# A minibinder against a Streptomyces DinB family protein, swap by swap

The starting design is a 69-residue minibinder that sits on a DinB family protein from Streptomyces, using its first helix, its third helix and a loop near its N-terminus. All structures here are predicted, and every verdict on binding is computed from them rather than measured.

Target sequence: MTEHPHENPARAVTGMVDHVLALAATWTRWDGRPFESDDRVYTPHKAIRRVADHLVDHLAELEARLAGEEPQADHWHASASTTEADLAPFTQQDLDEARSRLTRLARIWANRLEALSDDQLDASPGEGWSFRELARHLEGSTYYADAVGELS

Starting binder: RRRYYFSDDDAAVVVKRLLRDNGGRISLEELLRLMKGSPARPFIFEVLSFIRRHGSYEDLIEYVREYEE

The predicted pose of the binder on its target:
């Protein structure tokens, strides 16, 4: 069993994206049958979308806090639901787009986290997670890719 | 009221399923053990963070019980 060896929050996020994209490289072989995990349905498209949604939604949360603003409530429940687009074949073009989007989001996250001091990373917002805890939460997004797994 | 850590609620769904499949009444220790041995392992952080913020495992149980309503 391997634990993530680094406690660097930026590396937690980039490591998650690296893991997701390593699995996604096998998803052009997907036969179109969705995967079930914990009463939810997952597909290559859904896994990529859920990972990207986490990166985007929590980036908005981080930026609002850094600006001294209250993060807006998230009323976007459709993110968890399986959409018709999630059921589409996963093509090489889809993989190329996923690589581009997730790599750029991971770089944004890494740059922001690396620019913060330990005091900023560990500051409690009261209700919610510190930025270090938020990065750990994002690291957990490997769940969505693992629900699809490595395809042969 | 804002929901920071369950905006997508996948962690709540996973915990609810684990409780349902294991009789609905398991200790926190048993829940964490089940999560460590399953694809739900990444959500252990969510569970512990919820409890720290809200003060008890009973609050988590009530939250997830009501989630799908």
């Amino acid at each position: 069993m391997t634990e993530h060896p680094h406690e660097n929050p930026a590396r937690a996020v980039t490591g998650m994206v690296d893991h997701v994209l390593a699995l996604a490289a096998t998803w052009t072989r997907w036969d179109g049958r969705p995967f079930e995990s914990d009463d939810r349905v997952y597909t290559p498209h859904k896994a990529i979308r859920r990972v990207a949604d986490h990166l985007v939604d929590h980036l908005a949360e981080l930026e609002a806090r850094l600006a001294g603003e209250e993060p807006q409530a998230d009323h976007w429940h459709a993110s968890a639901s399986t959409t018709e687009a999630d059921l589409a074949p996963f093509t090489q073009q889809d993989l190329d787009e996923a690589r581009s989007r997730l790599t750029r989001l991971a770089r944004i996250w890494a740059n922001r986290l690396e620019a913060l001091s330990d005091d900023q990373l560990d500051a409690s917002p009261g209700e919610g997670w510190s930025f270090r805890e938020l990065a750990r939460h994002l690291e957990g997004s490997t769940y969505y890719a693992d629900a699809v797994g490595e395809l042969s | 009221r804002r929901r920071y850590y369950f905006s997508d609620d996948d962690a709540a769904v996973v915990v609810k399923r684990l409780l349902r499949d294991n009789g609905g009444r398991i200790s926190l220790e048993e829940l964490l053990r089940l999560m460590k041995g399953s694809p739900a392992r990444p959500f252990i952080f969510e569970v512990l963070s919820f409890i720290r913020r809200h003060g008890s495992y009973e609050d988590l149980i009530e939250y997830v019980r009501e989630y799908e309503e």

Helix 1 of the binder faces a patch of mixed charge. Its Asp10 pairs with target Arg40 and Arg50, while its Arg17 and Arg20 pair with target Asp38 and Asp39. Helix 3 lies along a surface running from target Tyr143 past Gly140, His137 and Glu133 to Trp129. The binder's loop reaches target Trp129 through Tyr5, and target Arg50 and His54 through Asp8.

Each round makes swaps in the current lead, the best design so far, and is compared with it. At first, that is the starting design.

## The two helices around target Tyr143 and Asp38

Round 1 tries Y5Q + V14D, and the prediction is unfavorable. In the lead, binder Tyr5 rests on target Gly128 and Trp129, and binder Val14 touches target Asp38 and Tyr143. The variant has no reliable pose, so any explanation must be inferred from the old contacts. Glutamine gives up an aromatic ring, and aspartate would put a negative charge beside target Asp38. Either could hurt, and neither is kept.

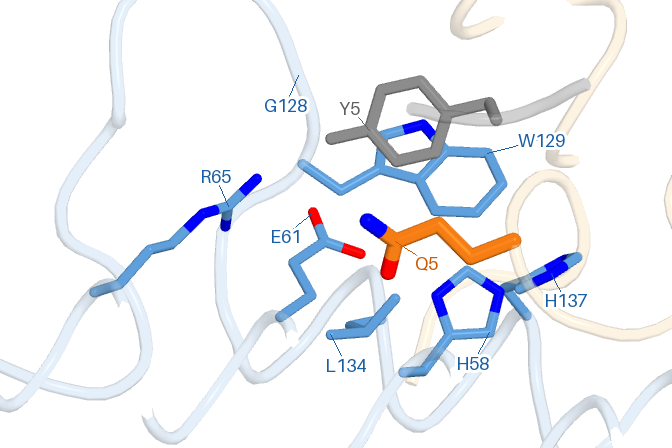
Y5Q overlaid on the earlier design's pose, with the old side chain gray, the new one orange, and target residues including Gly128 and Trp129 blue. Only one of the repeated predictions is pictured each time, with dashes for its possible hydrogen bonds; the description keeps to bonds found in a majority of the models.

Round 2 gives mutant P42K + F45H; predicted binding is diminished. Binder Pro42 sits against target Gly140 and Tyr143, while binder Phe45 spreads over target Trp129, Glu133, Arg136 and His137. Glycine lets a neighboring helix come close, so a long lysine may fit poorly, and histidine offers less nonpolar surface than phenylalanine. The variant cannot be placed well enough to check either idea, and it is dropped.

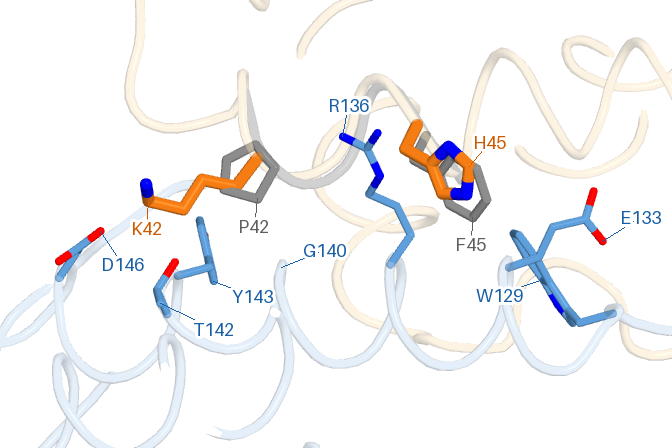
P42K + F45H among target residues including Trp129, Glu133, Arg136, Gly140 and Tyr143.

In round 3, modelled binding after R17I + F43I deteriorates. Binder Arg17 lies along target Asp38 and Asp39, forming a salt bridge to the former, and binder Phe43 leans on target Tyr143. Isoleucine supplies neither a charge nor a flat ring, so both losses are plausible causes. The new pose is uncertain, and the lead stands.

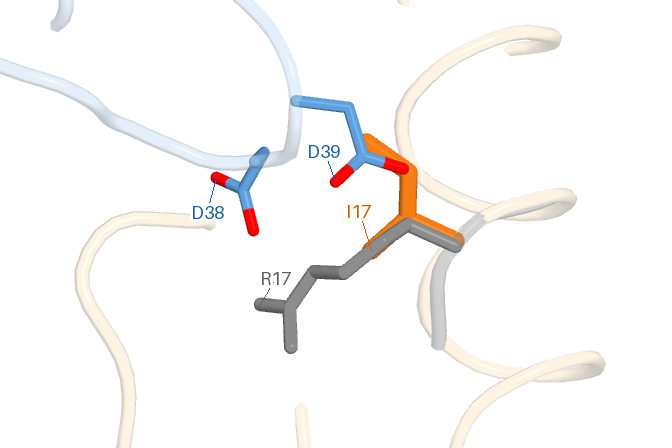
R17I beside target Asp38 and Asp39, superimposed on the earlier design's pose.

The bottom line on R2K + R17A in round 4 is poorer predicted binding. Binder Arg2 only grazes target Ala73 and Glu127, and lysine keeps its charge. Alanine at binder position 17 cannot make the salt bridge to target Asp38, which makes it the likelier cause, although no dependable pose confirms this. Both swaps are discarded.

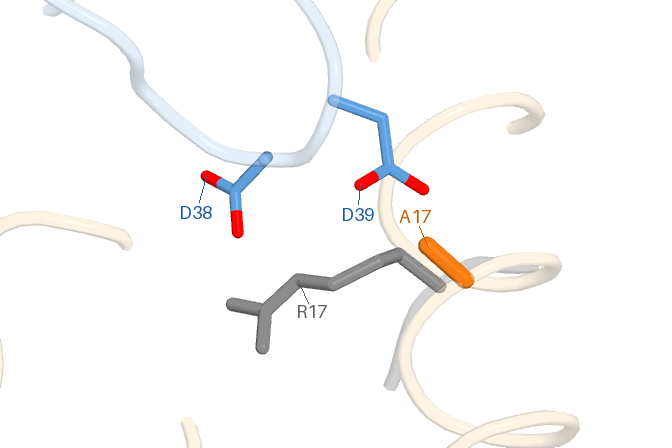
R17A with target Asp38 and Asp39, placed on the earlier design's pose.

Under S7K + R17H in round 5, predicted affinity moves downward. Binder Ser7 has only a glancing contact with target Asp74. Histidine is shorter than arginine and mostly uncharged at neutral pH, so it is probably a poorer partner for target Asp38. This variant also lacks a trustworthy pose and is dropped. Rounds 3 to 5 together suggest that binder Arg17 matters, though none changes it alone.

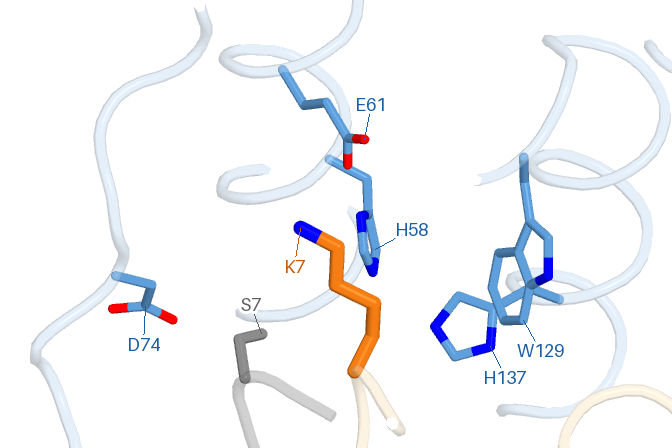
S7K laid onto the earlier design's pose, with target His58, Glu61, Asp74, Trp129 and His137.

## The patches at target Arg50 and Trp129

One would expect round 6's Y4N + D10Y variant to bind more weakly than the current lead. Binder Tyr4 merely brushes target Glu61 and Pro71. Binder Asp10, however, bridges target Arg40 and Arg50 and hydrogen-bonds to target Tyr144. A bulky, neutral tyrosine cannot balance those arginines, which may be why no convincing pose emerges. The lead is unchanged.

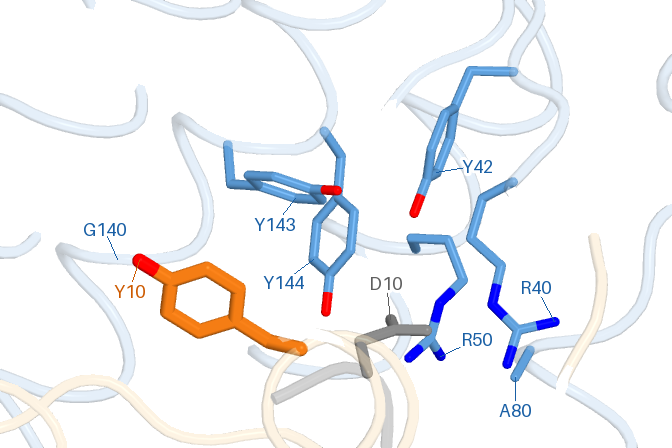
D10Y with target residues including Arg40, Arg50 and Tyr144.

Round 7 sets E46N + R52G against the target, with an unfavorable computed result. Binder Glu46 lies against target Trp129 and hydrogen-bonds to His137, while binder Arg52 pairs with target Glu133. Asparagine has less reach and no charge, and glycine both removes a side chain and tends to loosen a helix. With the variant's placement unresolved, these effects cannot be separated. Neither swap stays.

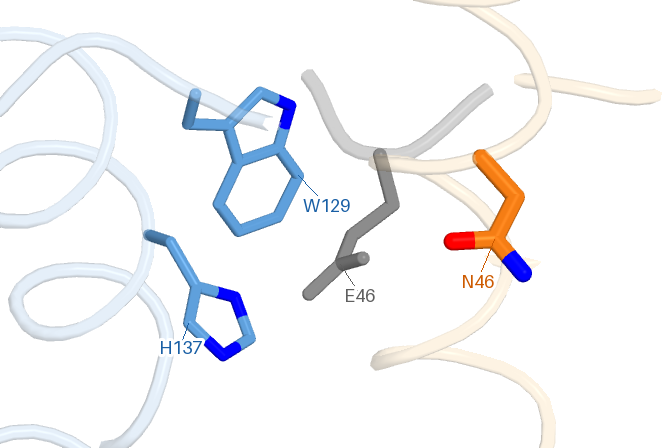
E46N near target Trp129 and His137, overlaid on the earlier design's pose.

Round 8 gives mutant R2E + F43L; modelled binding is diminished. The first swap reverses a charge near target Glu127, where repulsion is possible despite the faint original contact. The second stays hydrophobic but removes the ring that meets target Tyr143. As in round 3, an aliphatic side chain may substitute poorly for binder Phe43, but there is no firm pose to inspect. The pair is set aside.

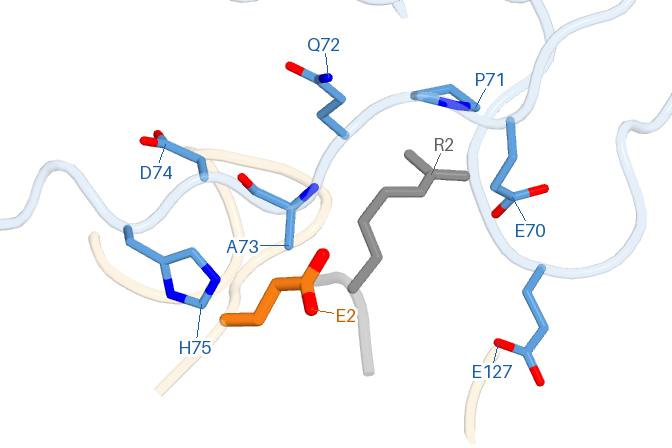
R2E on the earlier design's pose, with target residues including Ala73, Asp74 and Glu127.

In round 9, predicted binding after F45W + E46Y deteriorates. Binder Phe45 and Glu46 both touch target Trp129 and His137, so enlarging them together could crowd that surface. Replacing the glutamate may also cost its hydrogen bond to target His137. The variant finds no clear position on the target and is not kept.

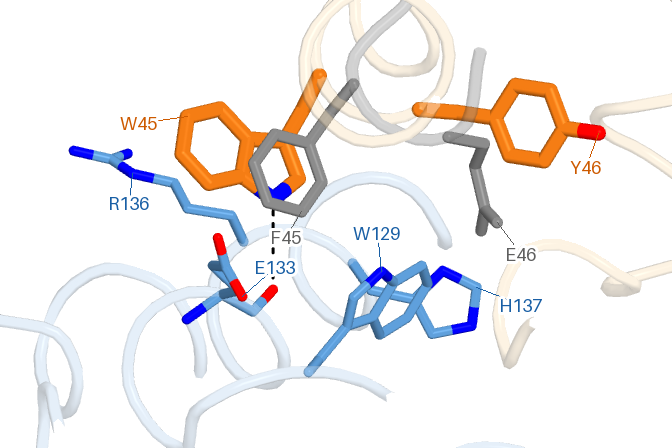
F45W + E46Y with target Trp129, Glu133, Arg136 and His137.

For D8E + E46A in round 10, the bottom line is poorer computed binding. Binder Asp8 forms a salt bridge with target Arg50 and a hydrogen bond with target His54. Glutamate keeps the charge, but its extra carbon could upset that geometry. Alanine at binder position 46 has no side-chain group to bond with target His137. The pose is again unreliable and the lead stays, with the loss of binder Glu46 a common thread through rounds 7, 9 and 10.

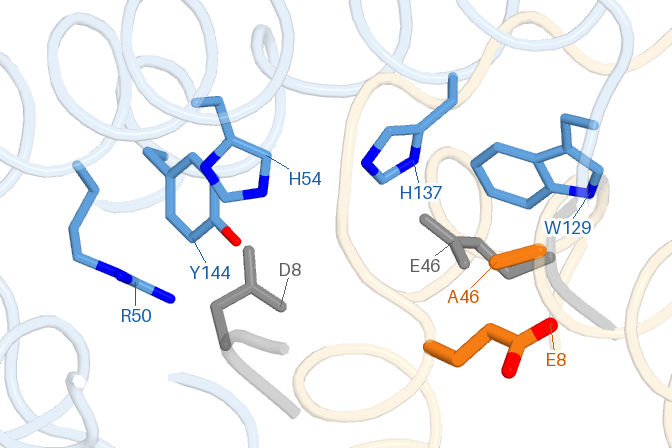
D8E + E46A superimposed on the earlier design's pose, with target Arg50, His54, Trp129, His137 and Tyr144.

Under Y5F + R52W in round 11, modelled affinity moves downward. Phenylalanine retains the ring that binder Tyr5 lays on target Gly128 and Trp129, losing only a hydroxyl. Tryptophan cannot replace the salt bridge from binder Arg52 to target Glu133. That is the larger chemical change, but without a credible pose its role remains a guess. The starting design is still the lead.

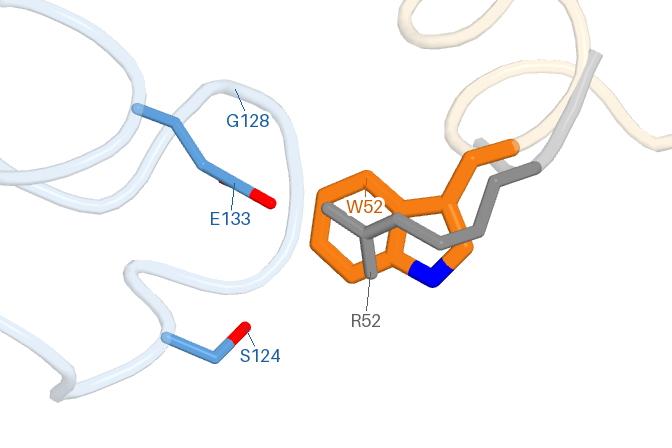
R52W with target Ser124, Gly128 and Glu133, laid onto the earlier design's pose.

## Helix 3 along target Glu133 and Gly140

One would expect round 12's S7L + F45W variant to bind more tightly than the current lead. Binder Leu7 makes no lasting target contact, where serine had brushed target Asp74. Binder Trp45 covers target Trp129, Glu133 and Arg136, though it lacks phenylalanine's contact with target His137. Its broader ring plausibly fits better over those long side chains, but an indirect contribution from the leucine cannot be excluded.

F45W also appears in round 9, so the setback there probably comes from E46Y or from the two large rings together. S7L + F45W is carried forward.

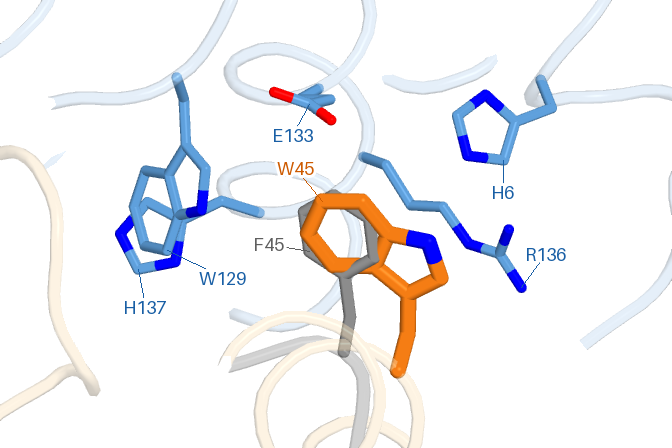
F45W among target residues including Trp129, Glu133, Arg136 and His137.

Round 13 tries P42A + S49R, and the prediction is strongly favorable. In the lead, binder Ser49 only skims target Trp129. Arginine reaches much farther: it lies against target Trp129 and Glu133, forms a salt bridge with that glutamate, and hydrogen-bonds to the backbone of target Gly128. A long carbon stem with a charged tip suits a site where an aromatic ring adjoins an acid.

Binder Pro42 touches just target Gly140 in the lead, whereas alanine meets both Gly140 and Tyr143. Nearby, binder Pro39 gains a contact with target Asp146, and binder Arg41 gains a salt bridge to it. Removing the proline may let the start of helix 3 settle differently, although the large gain cannot be assigned to either swap alone. Both enter the current lead.

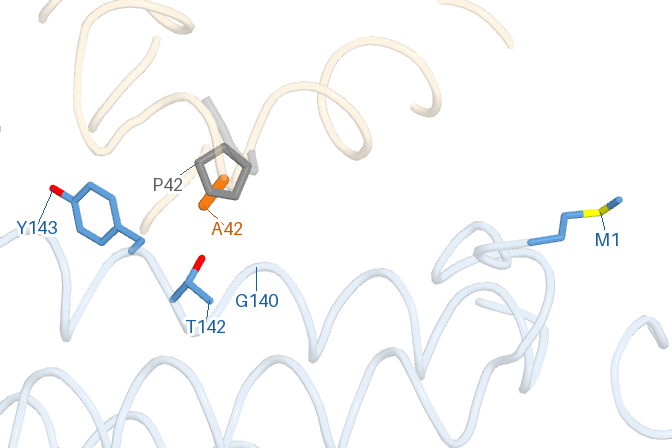
P42A with target residues including Gly140, Thr142 and Tyr143.

## Around target Tyr143 and Arg40

Round 14 gives mutant V14A + G37A; predicted binding is preserved. Shrinking binder Val14 keeps its contact with target Asp38 but loses the one with Tyr143. Binder position 37, in helix 2, has no persistent target contact before or after. The valine's full bulk seems dispensable here, so any harm from V14D in round 1 more likely reflects charge. The lead is unchanged.

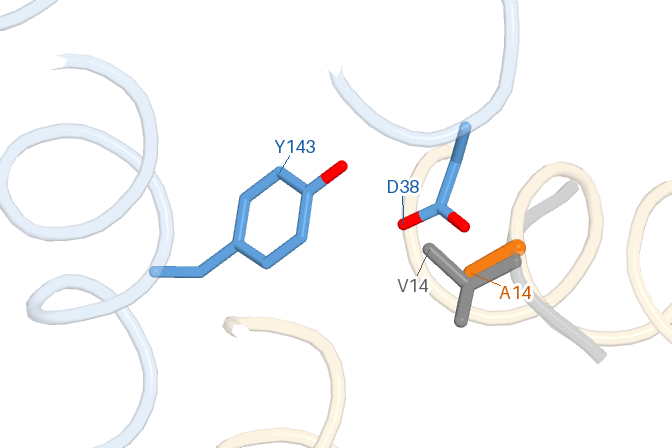
V14A beside target Asp38 and Tyr143.

In round 15, modelled binding after A42S + E69S remains comparable. Binder Ser42 keeps alanine's contacts and adds hydrogen bonds to target Thr142 and the backbone of Tyr143, while binder Pro39 picks up target Ala147. At the binder's C-terminus, Glu69 had formed a salt bridge with target Arg40, which serine scarcely reaches. The gains and the loss may cancel, or each may matter little. Neither swap is adopted.

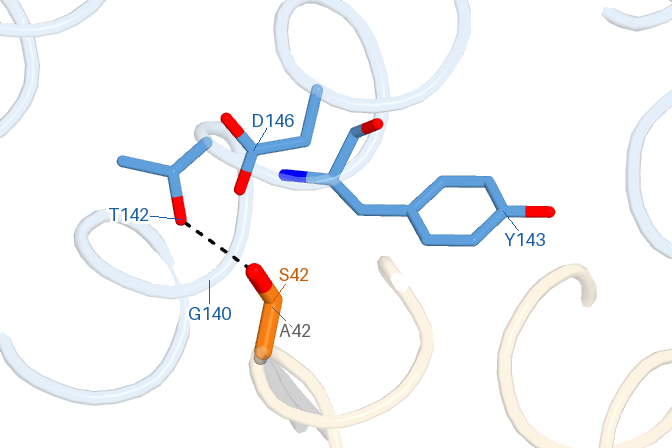
A42S with target Gly140, Thr142, Tyr143 and Asp146.

The bottom line on D9Y + E69G in round 16 is that predicted binding is essentially unaffected. Binder Asp9 makes only faint contact with target Arg40, Trp76 and His77. Tyrosine hydrogen-bonds to that arginine and rests on target His77 and Ala80, and binder Tyr5 gains a contact with target Glu127. Meanwhile, binder Gly69 loses hold of target Arg40. This may be another even trade, and the lead stays.

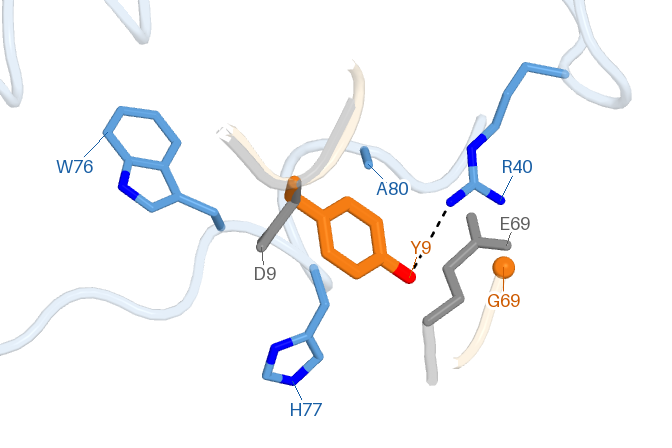
D9Y + E69G with target Arg40, Trp76, His77 and Ala80.

Under D10S + A42I in round 17, computed affinity moves downward. Binder Ser10 keeps the hydrogen bond to target Tyr144 and touches Tyr143, but forfeits the salt bridges to target Arg40 and Arg50. Binder Ile42 meets target Gly140 but no longer Tyr143. The salt bridge from binder Arg41 to target Asp146 disappears, as does the contact of binder Phe6 with target Glu127.

Binder Asp9 now pairs with target Arg40 and binder Phe43 reaches target Gly140, apparently without making up the difference. Lost charge at position 10 and branched bulk at position 42 are both reasonable suspects, and the variant is dropped.

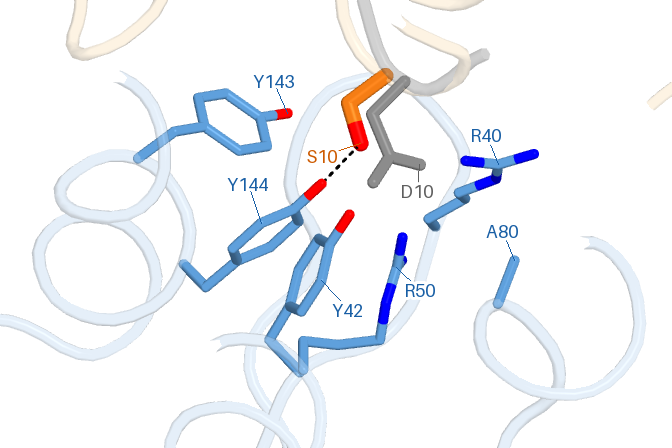
D10S among target residues including Arg40, Arg50, Tyr143 and Tyr144.

## The whole interface

The best design is the lead from round 13, carrying S7L + P42A + F45W + S49R. It has a confidently modelled interface and is predicted to bind far better than the start.

Final binder: RRRYYFLDDDAAVVVKRLLRDNGGRISLEELLRLMKGSPARAFIWEVLRFIRRHGSYEDLIEYVREYEE

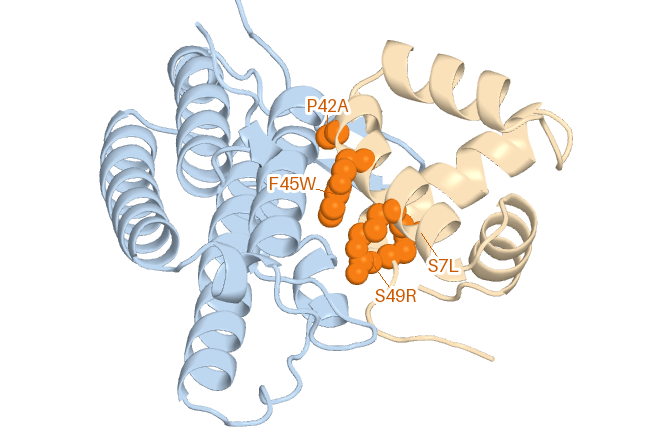
The whole final complex, with the target pale blue, the binder pale orange, and side chains that differ from the start as orange spheres.

On binder helix 3, the predictions favor a small residue at position 42, alanine or serine, opposite target Gly140 and Tyr143. They favor a broad aromatic at 45, where tryptophan ends up against target Glu133, Arg136 and His137, and arginine at 49 for target Gly128, Trp129 and Glu133. Binder Phe43 and Glu46 serve target Tyr143 and His137, while binder Arg41 and Arg53 pair with target Asp146 and Glu133.

Around helix 1, they favor complementary charge: binder Asp10 for target Arg40 and Arg50, and binder Arg17 and Arg20 beside target Asp38 and Asp39. Binder Asp8 keeps its hydrogen bond to target His54. Binder positions 9, 14, 37 and 69 appear to tolerate some change.

Because every round pairs two swaps, these preferences remain inferences. With that caution, the predictions argue against removing the charge of binder Asp10, Arg17, Glu46 or Arg52, losing the ring at 43, placing an acid at 14, or putting a long or branched side chain at 42.